# Reshaping a Nanobody Against a BadM/Rrf2 Family Transcriptional Regulator

The target is a transcriptional regulator of the BadM/Rrf2 family from Marinilabiliaceae; the sequence shown may be one domain of it.

Target sequence: MKFSKRVYYGLVFLMQLHYTWPSYKTVKELAESDGLPHKFLEGIAADLRKGGFIDVKRGSMGGYRLAKTLKEISLLDVILCLEVDWGHNEKIETREVNASDKQMIITEFLNDTSESIKKVLSEIFLDSLPQRYSGDDSIMYYI

Starting nanobody, numbered sequentially along the chain: QVQLQESGGGLVQAGGSLRLSCAASGNTYRFTNAGWYRQAPGKEREFVAAINRVGDTDYADSVKGRFTISRDNAKNTVYLQMNSLKPEDTAVYYCASNFGAYWGQGTQVTVSS

Predicted starting complex, target first:
């Protein structure tokens, strides 16, 4: 399985918003703090807002912040929000009217495998990300 | 995983002051942002104030200018200084961590007229 750049930067964006909450931060401010691609993040922020993961505040003091805690967001939730392909029915369908029994078995096997992968991803929550952080002003230094 | 313990509640006359404390223990690396919420009898729980590790804050409009949230990162403790208290501030005050992922048991604040 290969994670897209959109999922990668979406996760970085959500992790940043965990640390900045309750402040609203613009995409520009967040992109500058970690050297992230600004224009690309604007599209990700829009999709995350539509998905209900972040709130927006308009105006000169505006920006984004988390709408829900990282404990409530699964990795699958982020993937489904940011990946159009996952938003479509991923069931494999045969187009052959007379598909063989072997073709039907393989189709069912791959569809079941896809659902097992989704189940695993739905059980991974983003509150594990702060647990891995060894930040510069933390008492848990890695030296 | 993180445990939150509130203290400092009590009975105070209108116009008085109280200071609430919330001490975090256990997995305190999960104590990244913290806040205070309150619930009066028969009402929904409402946001009061929040603070992150670097000291950025937000307040409910009803408490701006009267309440001050602060934190001591070395002690893993968050404080709410409540000044100019009004009878409508009477509630159970709850400490929360990580935007409501973890909650304390609450401390009663009663403001008499």
């Amino acid at each position: 399985m290969k994670f897209s750049k959109r999922v990668y930067y979406g996760l970085v964006f959500l992790m940043q918003l965990h640390y900045t909450w309750p402040s609203y931060k613009t995409v520009k401010e967040l992109a500058e703090s970690d050297g992230l691609p600004h224009k690309f993040l604007e599209g990700i922020a829009a999709d995350l807002r539509k998905g209900g993961f972040i709130d927006v505040k308009r105006g000169s003091m505006g920006g984004y912040r988390l709408a829900k805690t990282l404990k409530e967001i699964s990795l699958l939730d982020v993937i489904l929000c940011l990946e159009v392909d996952w938003g479509h029915n991923e069931k494999i369908e045969t187009r052959e009217v007379n598909a063989s029994d072997k073709q039907m078995i393989i189709t069912e096997f791959l569809n079941d495998t896809s659902e097992s992968i989704k189940k695993v991803l739905s059980e991974i929550f983003l509150d594990s990300l702060p647990q891995r952080y060894s930040g510069d002003d933390s008492i848990m230094y890695y030296i | 995983q993180v445990q939150l313990q509130e203290s400092g509640g009590g009975l105070v006359q209108a116009g008085g002051s109280l200071r609430l404390s919330c001490a975090a223990s256990g997995n305190t690396y999960r104590f990244t942002n913290a806040g205070w919420y309150r619930q009066a009898p028969g009402k929904e729980r409402e946001f009061v104030a929040a603070i992150n590790r670097v000291g950025d804050t937000d307040y409910a409009d009803s408490v701006k200018g009267r309440f001050t949230i602060s934190r001591d990162n070395a002690k893993n403790t968050v404080y709410l200084q409540m000044n100019s208290l009004k009878p409508e501030d009477t509630a159970v005050y709850y400490c929360a961590s990580n935007f409501g992922a973890y909650w304390g048991q609450g401390t009663q604040v009663t403001v008499s007229s």

No binding has been measured here: every structure, and every effect described, is the output of a structure prediction model.

## Trial 1: Asn33→Tyr + Phe99→His

The parent, meaning the best design so far, is the starting nanobody. Its Asn33, in CDR1, uses its side chain to hydrogen-bond to the backbone of target His18 and also packs against target Trp21. Phe99, in CDR3, lies against target Trp21, Leu66, Ala67, Lys68 and Thr69. Tyr is much larger than Asn, and His is smaller and more polar than Phe.

With both substitutions, the nanobody is far less likely to bind, by the model, and the parent stays. Neither new side chain is placed with confidence. His99 probably suits the greasy surface of Trp21 and Leu66 less well than Phe does, though the pair cannot be separated.

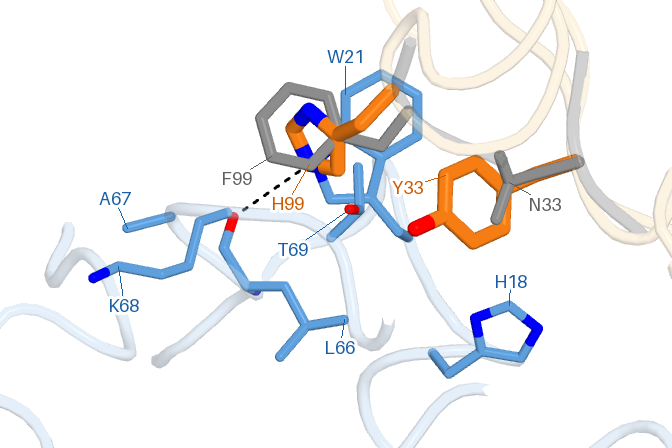
Asn33→Tyr and Phe99→His, with the old side chains in gray, the new ones in orange and target residues including His18, Trp21, Leu66 and Thr69 in blue. Here and below, any dashes link polar atoms that lie close in one sampled model; the text follows the consensus of the predictions, so the two can differ.

## Trial 2: Asn52→Asp + Asp56→Thr

Both residues sit in CDR2. In the parent, the Asn52 side chain hydrogen-bonds to the backbone of target Thr20 and rests on Pro22, while Asp56 hydrogen-bonds to target Ser23. The first substitution adds a negative charge and the second removes one.

This variant ranks far worse, so the parent is unchanged. The model gives no trustworthy position for Asp52 or Thr56. One plausible reason is that Asp52 matches Asn in size but lacks its neutral amide.

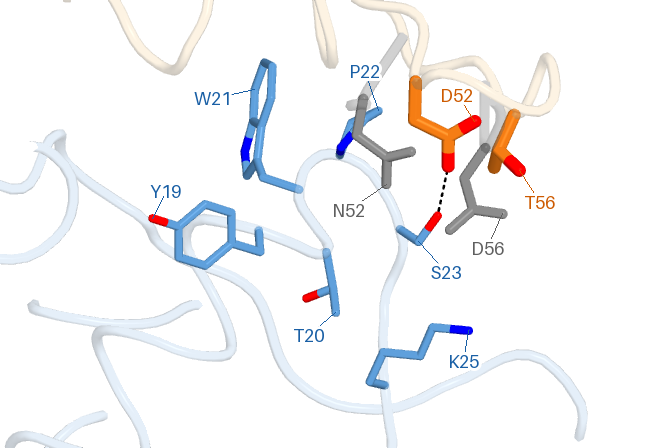
Asn52→Asp and Asp56→Thr, drawn with target Thr20, Trp21, Pro22 and Ser23.

## Trial 3: Arg53→Lys + Phe99→Val

Arg53, in CDR2, has no steady contact with the target in the parent. Phe99 still covers Trp21, Leu66, Ala67, Lys68 and Thr69. Lys keeps the positive charge at 53; Val keeps position 99 greasy but makes it much smaller.

The result is more likely to bind, by the model, and both substitutions are carried into the new parent. Lys53 now forms a salt bridge with target Asp137. Val99 keeps its packing on Trp21, Leu66, Lys68 and Thr69 but loses Ala67, and the unchanged Asn52 gains a hydrogen bond to the backbone of Trp21. The new charge pairing may help, but nothing here separates it from the change at 99.

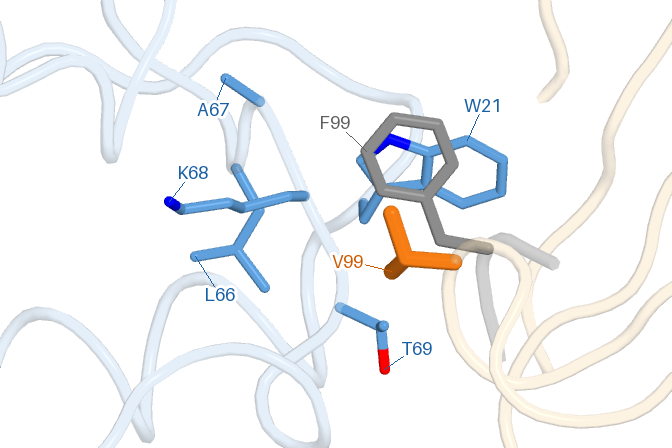
Phe99→Val, drawn with target Trp21, Leu66, Ala67, Lys68 and Thr69.

## Trial 4: Arg30→Gly + Val99→Arg

Arg30, in CDR1, packs on target Gln131. Val99 occupies the patch formed by target Trp21, Leu66, Lys68 and Thr69. Gly takes away the whole side chain at 30, while Arg puts a long, charged one at 99.

The double variant drops far below the parent, which is retained. Both new residues lack a reliable predicted placement. A positive charge beside target Lys68 and greasy Leu66 is a likely problem, although the loss of Arg30 could contribute.

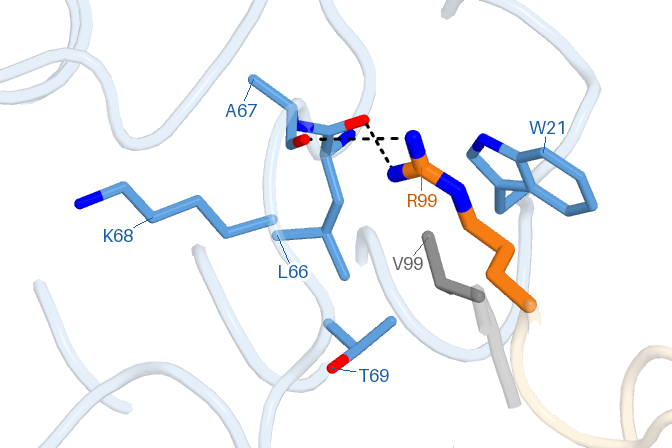
Val99→Arg, drawn with target Trp21, Leu66, Lys68 and Thr69.

## Trial 5: Lys53→Tyr + Val99→Arg

Here Arg99 is paired with a different partner. Lys53 holds the salt bridge with target Asp137, and Val99 packs as before. Tyr53 would be aromatic and uncharged.

Again the variant is far less likely to bind, by the model, and the parent stands. No contacts can be read with confidence for Tyr53 or Arg99. Tyr cannot replace the salt bridge, and Arg99 brings the same charge to the same greasy patch.

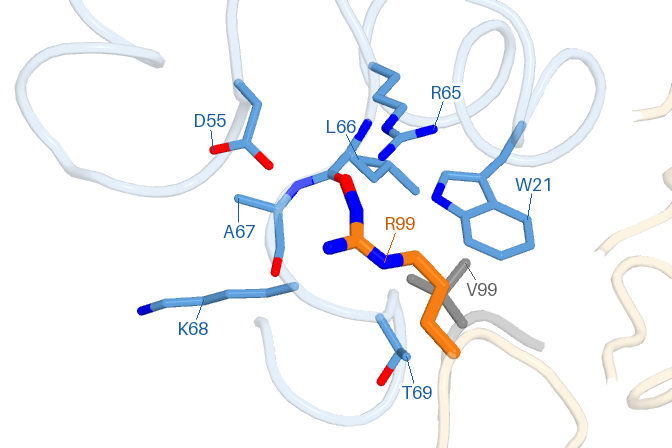
Val99→Arg, drawn with target residues including Trp21, Arg65, Leu66 and Lys68.

## Trial 6: Asn33→His + Ala101→Asp

Asn33 keeps its hydrogen bond to the His18 backbone and its packing on Trp21. Ala101, in CDR3, is a small residue resting on target Thr69 and Lys71. His keeps some polarity at 33; Asp brings a negative charge close to Lys71.

That opposite charge might look promising, yet the pair ranks far worse and is not kept. The model is unsure where either side chain goes. His is bulkier than Asn and lacks its amide, which may matter at 33; why Asp101 brings no visible benefit is not explained by the contacts.

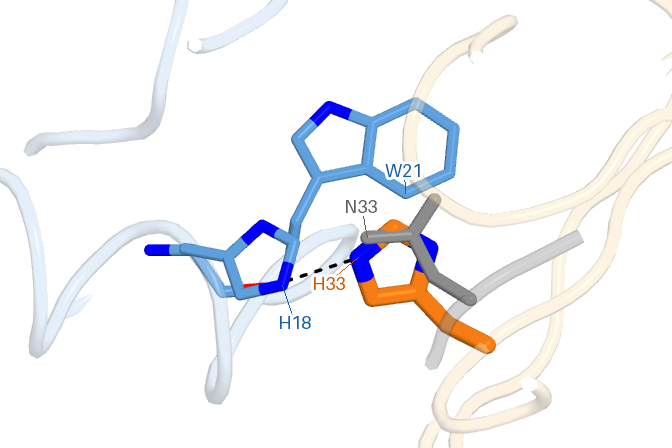
Asn33→His, drawn with target His18 and Trp21.

## Trial 7: Asn52→Gly + Val54→Ile

Asn52 now hydrogen-bonds to the backbone of both Thr20 and Trp21 and packs on Pro22. Val54, also in CDR2, makes only slight contact with target Tyr141. Gly removes the side chain at 52, whereas Ile is a modest enlargement at 54.

The variant ranks worse, though not drastically so, and the parent remains. Gly52 only grazes Trp21 and Pro22, and Ile54 has no steady contact. The simplest reading is that Gly has no side chain with which to make Asn's hydrogen bonds.

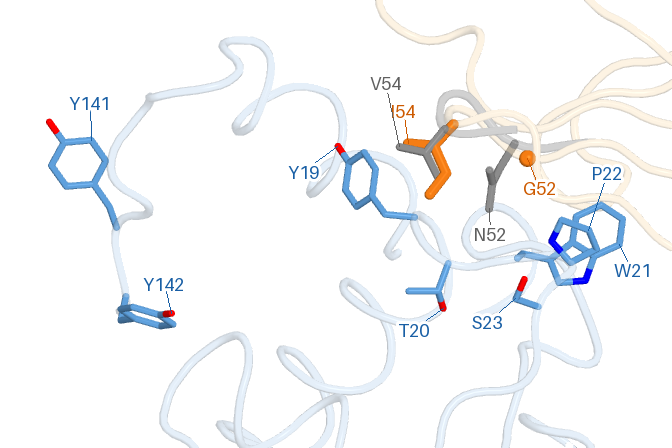
Asn52→Gly and Val54→Ile, drawn with target Thr20, Trp21, Pro22 and Tyr141.

## Trial 8: Asn33→Arg + Asn52→Thr

Both Asn residues reach the target's backbone: Asn33 at His18, Asn52 at Thr20 and Trp21. Arg33 would be longer and charged, and Thr52 shorter but still polar.

By the model, binding becomes far less likely, and neither substitution is carried forward. Confident placement is lost at both positions. Each change removes an amide that was hydrogen-bonding, which may be the shared weakness.

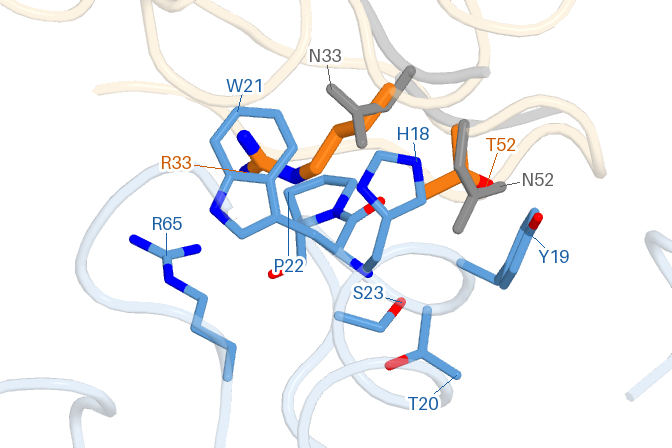
Asn33→Arg and Asn52→Thr, laid onto the parent's pose with target His18, Thr20, Trp21 and Pro22.

## Trial 9: Tyr29→His + Ala50→Leu

Tyr29, in CDR1, makes only marginal contact with target Asp137. Ala50, in CDR2, packs closely on target Trp21 and Pro22. His29 is a smaller ring, while Leu50 is considerably larger than Ala.

This pair ranks far lower than the parent, which is kept. Neither residue has a dependable modelled position. Leu50 may crowd Trp21 and Pro22, but His29 cannot be excluded as a cause.

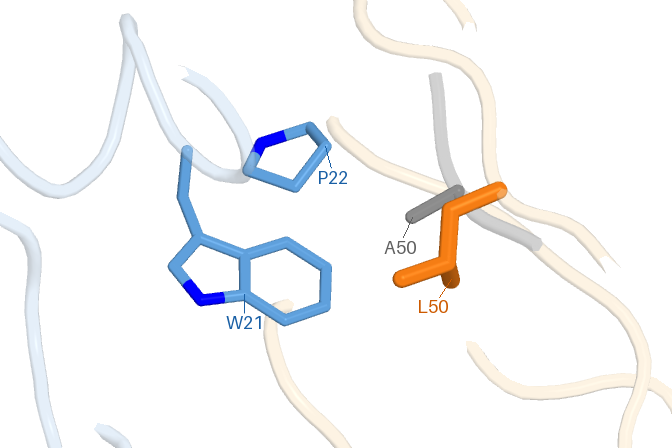
Ala50→Leu, drawn with target Trp21 and Pro22.

## Trial 10: Asn33→Thr + Asn98→Val

Asn33 plays its usual part at His18 and Trp21. Asn98, in CDR3, packs on His18, and its backbone hydrogen-bonds to target Thr69. Thr is a small polar replacement; Val is greasy.

The outcome is far worse, and the parent carries on. The predicted interface offers no firm contacts for the new pair. Thr33 is polar but shorter than Asn and without the amide, so polarity alone may not suffice there.

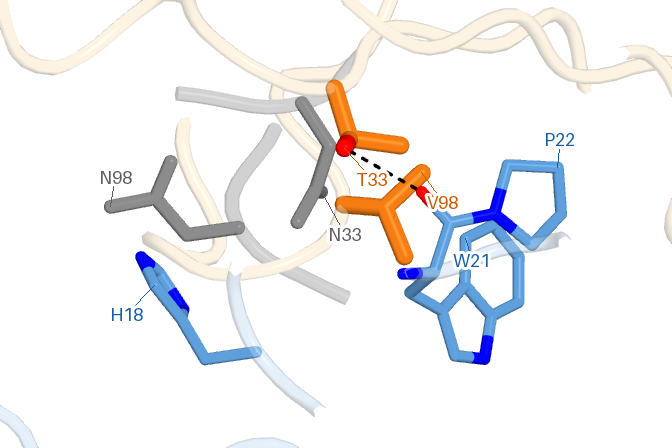
Asn33→Thr and Asn98→Val, drawn with target His18, Trp21 and Pro22.

## Trial 11: Asn52→Val + Thr57→Ile

Asn52 supplies its hydrogen bonds to the Thr20 and Trp21 backbone, and Thr57, in CDR2, lightly touches target Pro22. Both replacements are greasy.

The variant ranks far worse, leaving the parent in place. The model settles on no clear position for Val52 or Ile57. Val's side chain cannot hydrogen-bond, which probably costs more than any added greasy contact with Pro22 returns.

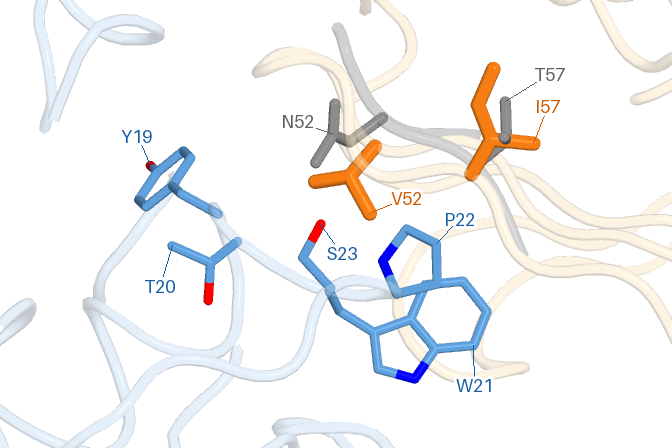
Asn52→Val and Thr57→Ile, laid onto the parent's pose with target Thr20, Trp21, Pro22 and Ser23.

## Trial 12: Asn33→Arg + Val99→Arg

Two substitutions already seen with other partners now meet. Asn33 hydrogen-bonds to the His18 backbone, and Val99 packs on Trp21, Leu66, Lys68 and Thr69. Together they add two positive charges.

The model makes this design far less likely to bind, so the parent holds. Both Arg residues are left without a confident position. Extra positive charge near target Lys68 is a reasonable suspect.

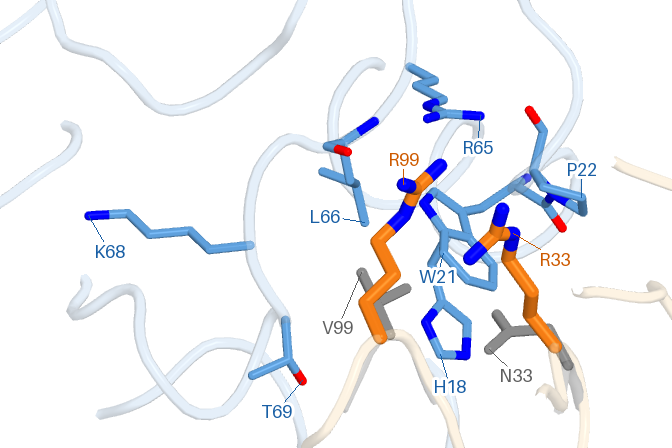
Asn33→Arg and Val99→Arg, laid onto the parent's pose with target His18, Trp21, Leu66 and Lys68.

## Trial 13: Val99→Tyr + Ala101→Leu

Val99 covers its greasy patch, and Ala101 rests on Thr69 and Lys71. Both replacements are larger, and Tyr also adds a hydroxyl group.

The pair falls far below the parent and is set aside. Neither side chain is confidently located. The combined bulk may crowd CDR3, but the starting design held Phe at 99, so aromatic size there is not a full explanation.

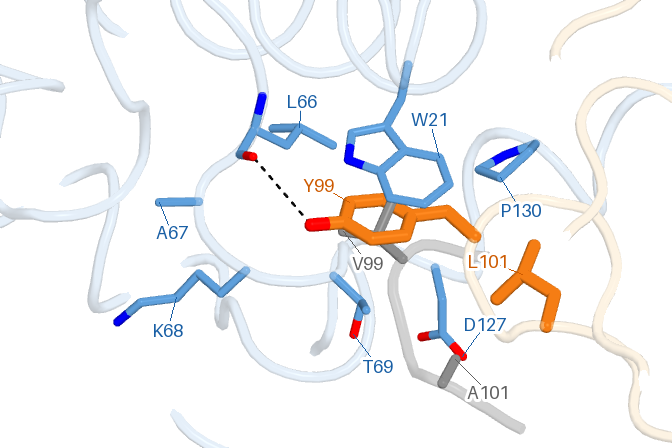
Val99→Tyr and Ala101→Leu, drawn with target Trp21, Leu66, Lys68 and Thr69.

## Trial 14: Asn33→Ile + Tyr102→Trp

Asn33 makes its hydrogen bond to His18 and packs on Trp21. Tyr102, in CDR3, only brushes target Lys71. Ile is greasy, and Trp is a larger aromatic.

Once more the ranking is far worse, and the parent is retained. The model commits to no pose for either residue. Ile could still pack on Trp21 but cannot replace the hydrogen bond, a likely part of the loss.

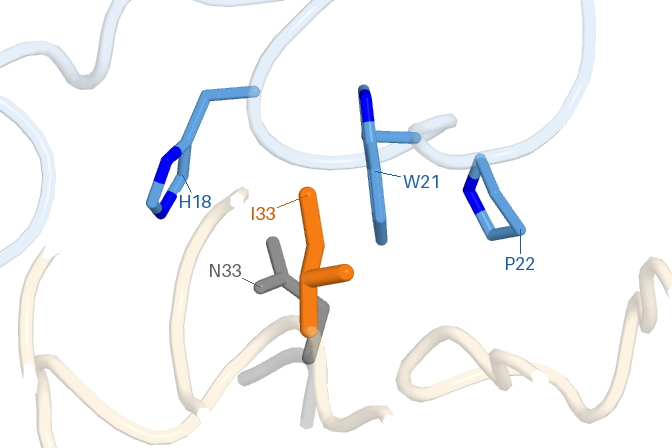
Asn33→Ile, drawn with target His18, Trp21 and Pro22.

## Trial 15: Arg30→Ser + Asp58→Ile

Arg30 packs on Gln131. Asp58, in CDR2, forms a salt bridge with target Arg65 and packs on Pro22. Ser30 is short and uncharged, and Ile58 is greasy.

The variant is far less likely to bind, by the model; neither change is adopted. No reliable contacts remain for the pair. Ile58 leaves Arg65 without its charge partner, though the shortened residue 30 may also matter.

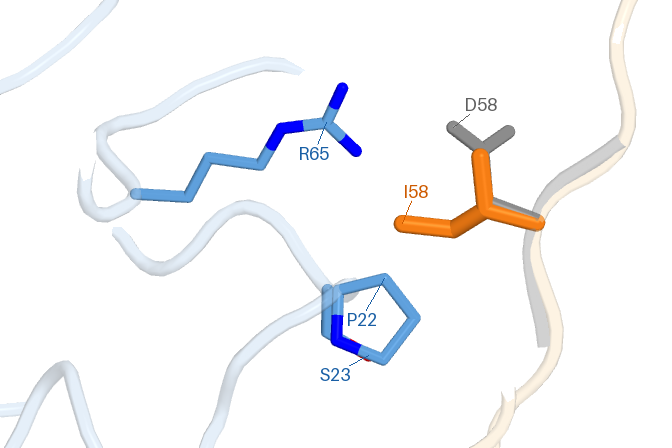
Asp58→Ile, laid onto the parent's pose with target Pro22, Ser23 and Arg65.

## Trial 16: Tyr29→Asp + Val99→Ile

Tyr29 only skims Asp137, and Val99 packs on Trp21, Leu66, Lys68 and Thr69. Asp29 is smaller and negatively charged; Ile99 is slightly larger than Val and equally greasy.

This design ranks better, and both substitutions pass into the new parent. Asp29 lightly touches target Ser134 instead, while Ile99 contacts the same four residues as Val. Ile may fill that patch a little more fully, but the contacts barely change and do not show which substitution helps.

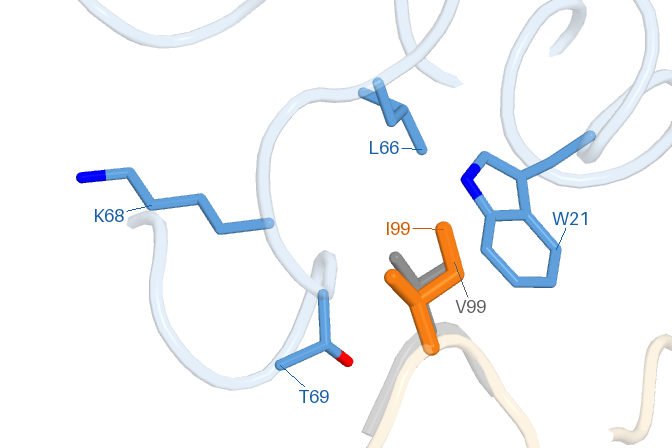
Val99→Ile, drawn with target Trp21, Leu66, Lys68 and Thr69.

## Trial 17: Asn33→Lys + Asp58→Glu

Asn33 and Asp58 keep their roles: a hydrogen bond to the His18 backbone and a salt bridge with Arg65. Lys33 adds a positive charge; Glu58 keeps the negative one on a longer side chain.

The pair ranks far worse, so the parent is unchanged. Neither new residue is placed with confidence. Since Glu58 retains the charge, losing charge at 58 cannot be the explanation; its extra length, or the missing amide at 33, may be.

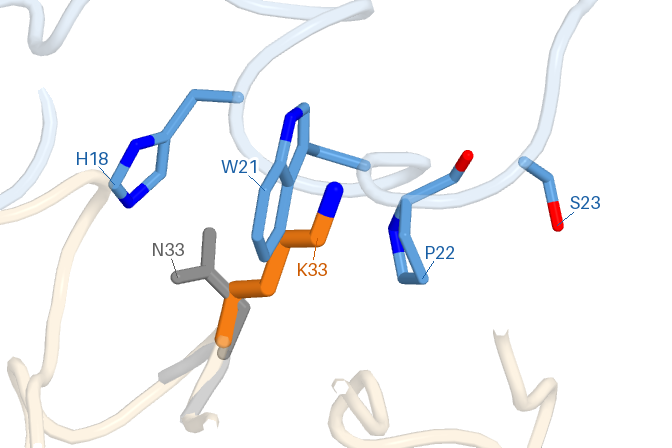
Asn33→Lys and Asp58→Glu, laid onto the parent's pose with target His18, Trp21, Pro22 and Ser23.

## The final design

The overall best is the design from Trial 16. It differs from the start by Tyr29→Asp, Arg53→Lys and Phe99→Ile, the last reached through Val. It ranks far better than the start, with a moderately confident predicted interface.

Final nanobody: QVQLQESGGGLVQAGGSLRLSCAASGNTDRFTNAGWYRQAPGKEREFVAAINKVGDTDYADSVKGRFTISRDNAKNTVYLQMNSLKPEDTAVYYCASNIGAYWGQGTQVTVSS

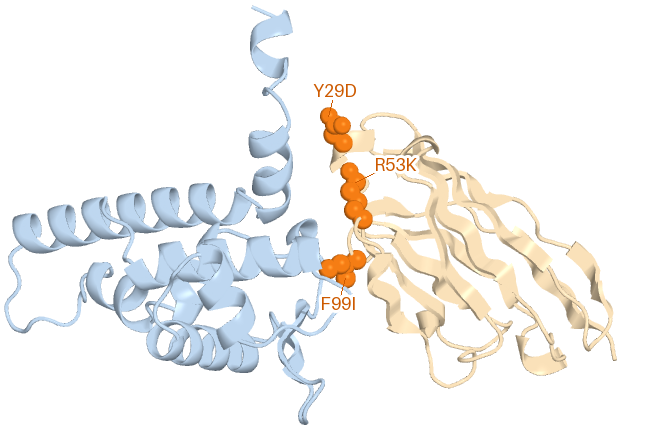
The whole final complex, with the target in pale blue, the binder in pale orange and the side chains that differ from the start as orange spheres.

## What this target wants from a binder

The predictions favor a greasy, uncharged side chain at binder position 99, against target Trp21, Leu66, Lys68 and Thr69. Val and then Ile appear in the improved designs, while Arg fails with three different partners. His and Tyr also fail, each beside another change.

They favor Asn at 33 and 52, where its side chain reaches the target's backbone at His18 and at Thr20 and Trp21. Every replacement tried at either position ranks lower, whether charged, greasy or small and polar, but always in company.

Asp58, facing Arg65, is best left alone: both Ile and the longer Glu coincide with large losses. Asp56 at Ser23, Arg30 at Gln131 and Asn98 at His18 and Thr69 also look worth keeping, on thinner evidence. Small Ala residues at 50 and 101 seem to suit their close quarters, and larger ones are a risk.

The edge of the interface looks more tolerant. Asp29 and Lys53 both arrive with improvements, but their own contributions are unproven, and the Lys53 salt bridge with Asp137 is not among the final design's main contacts.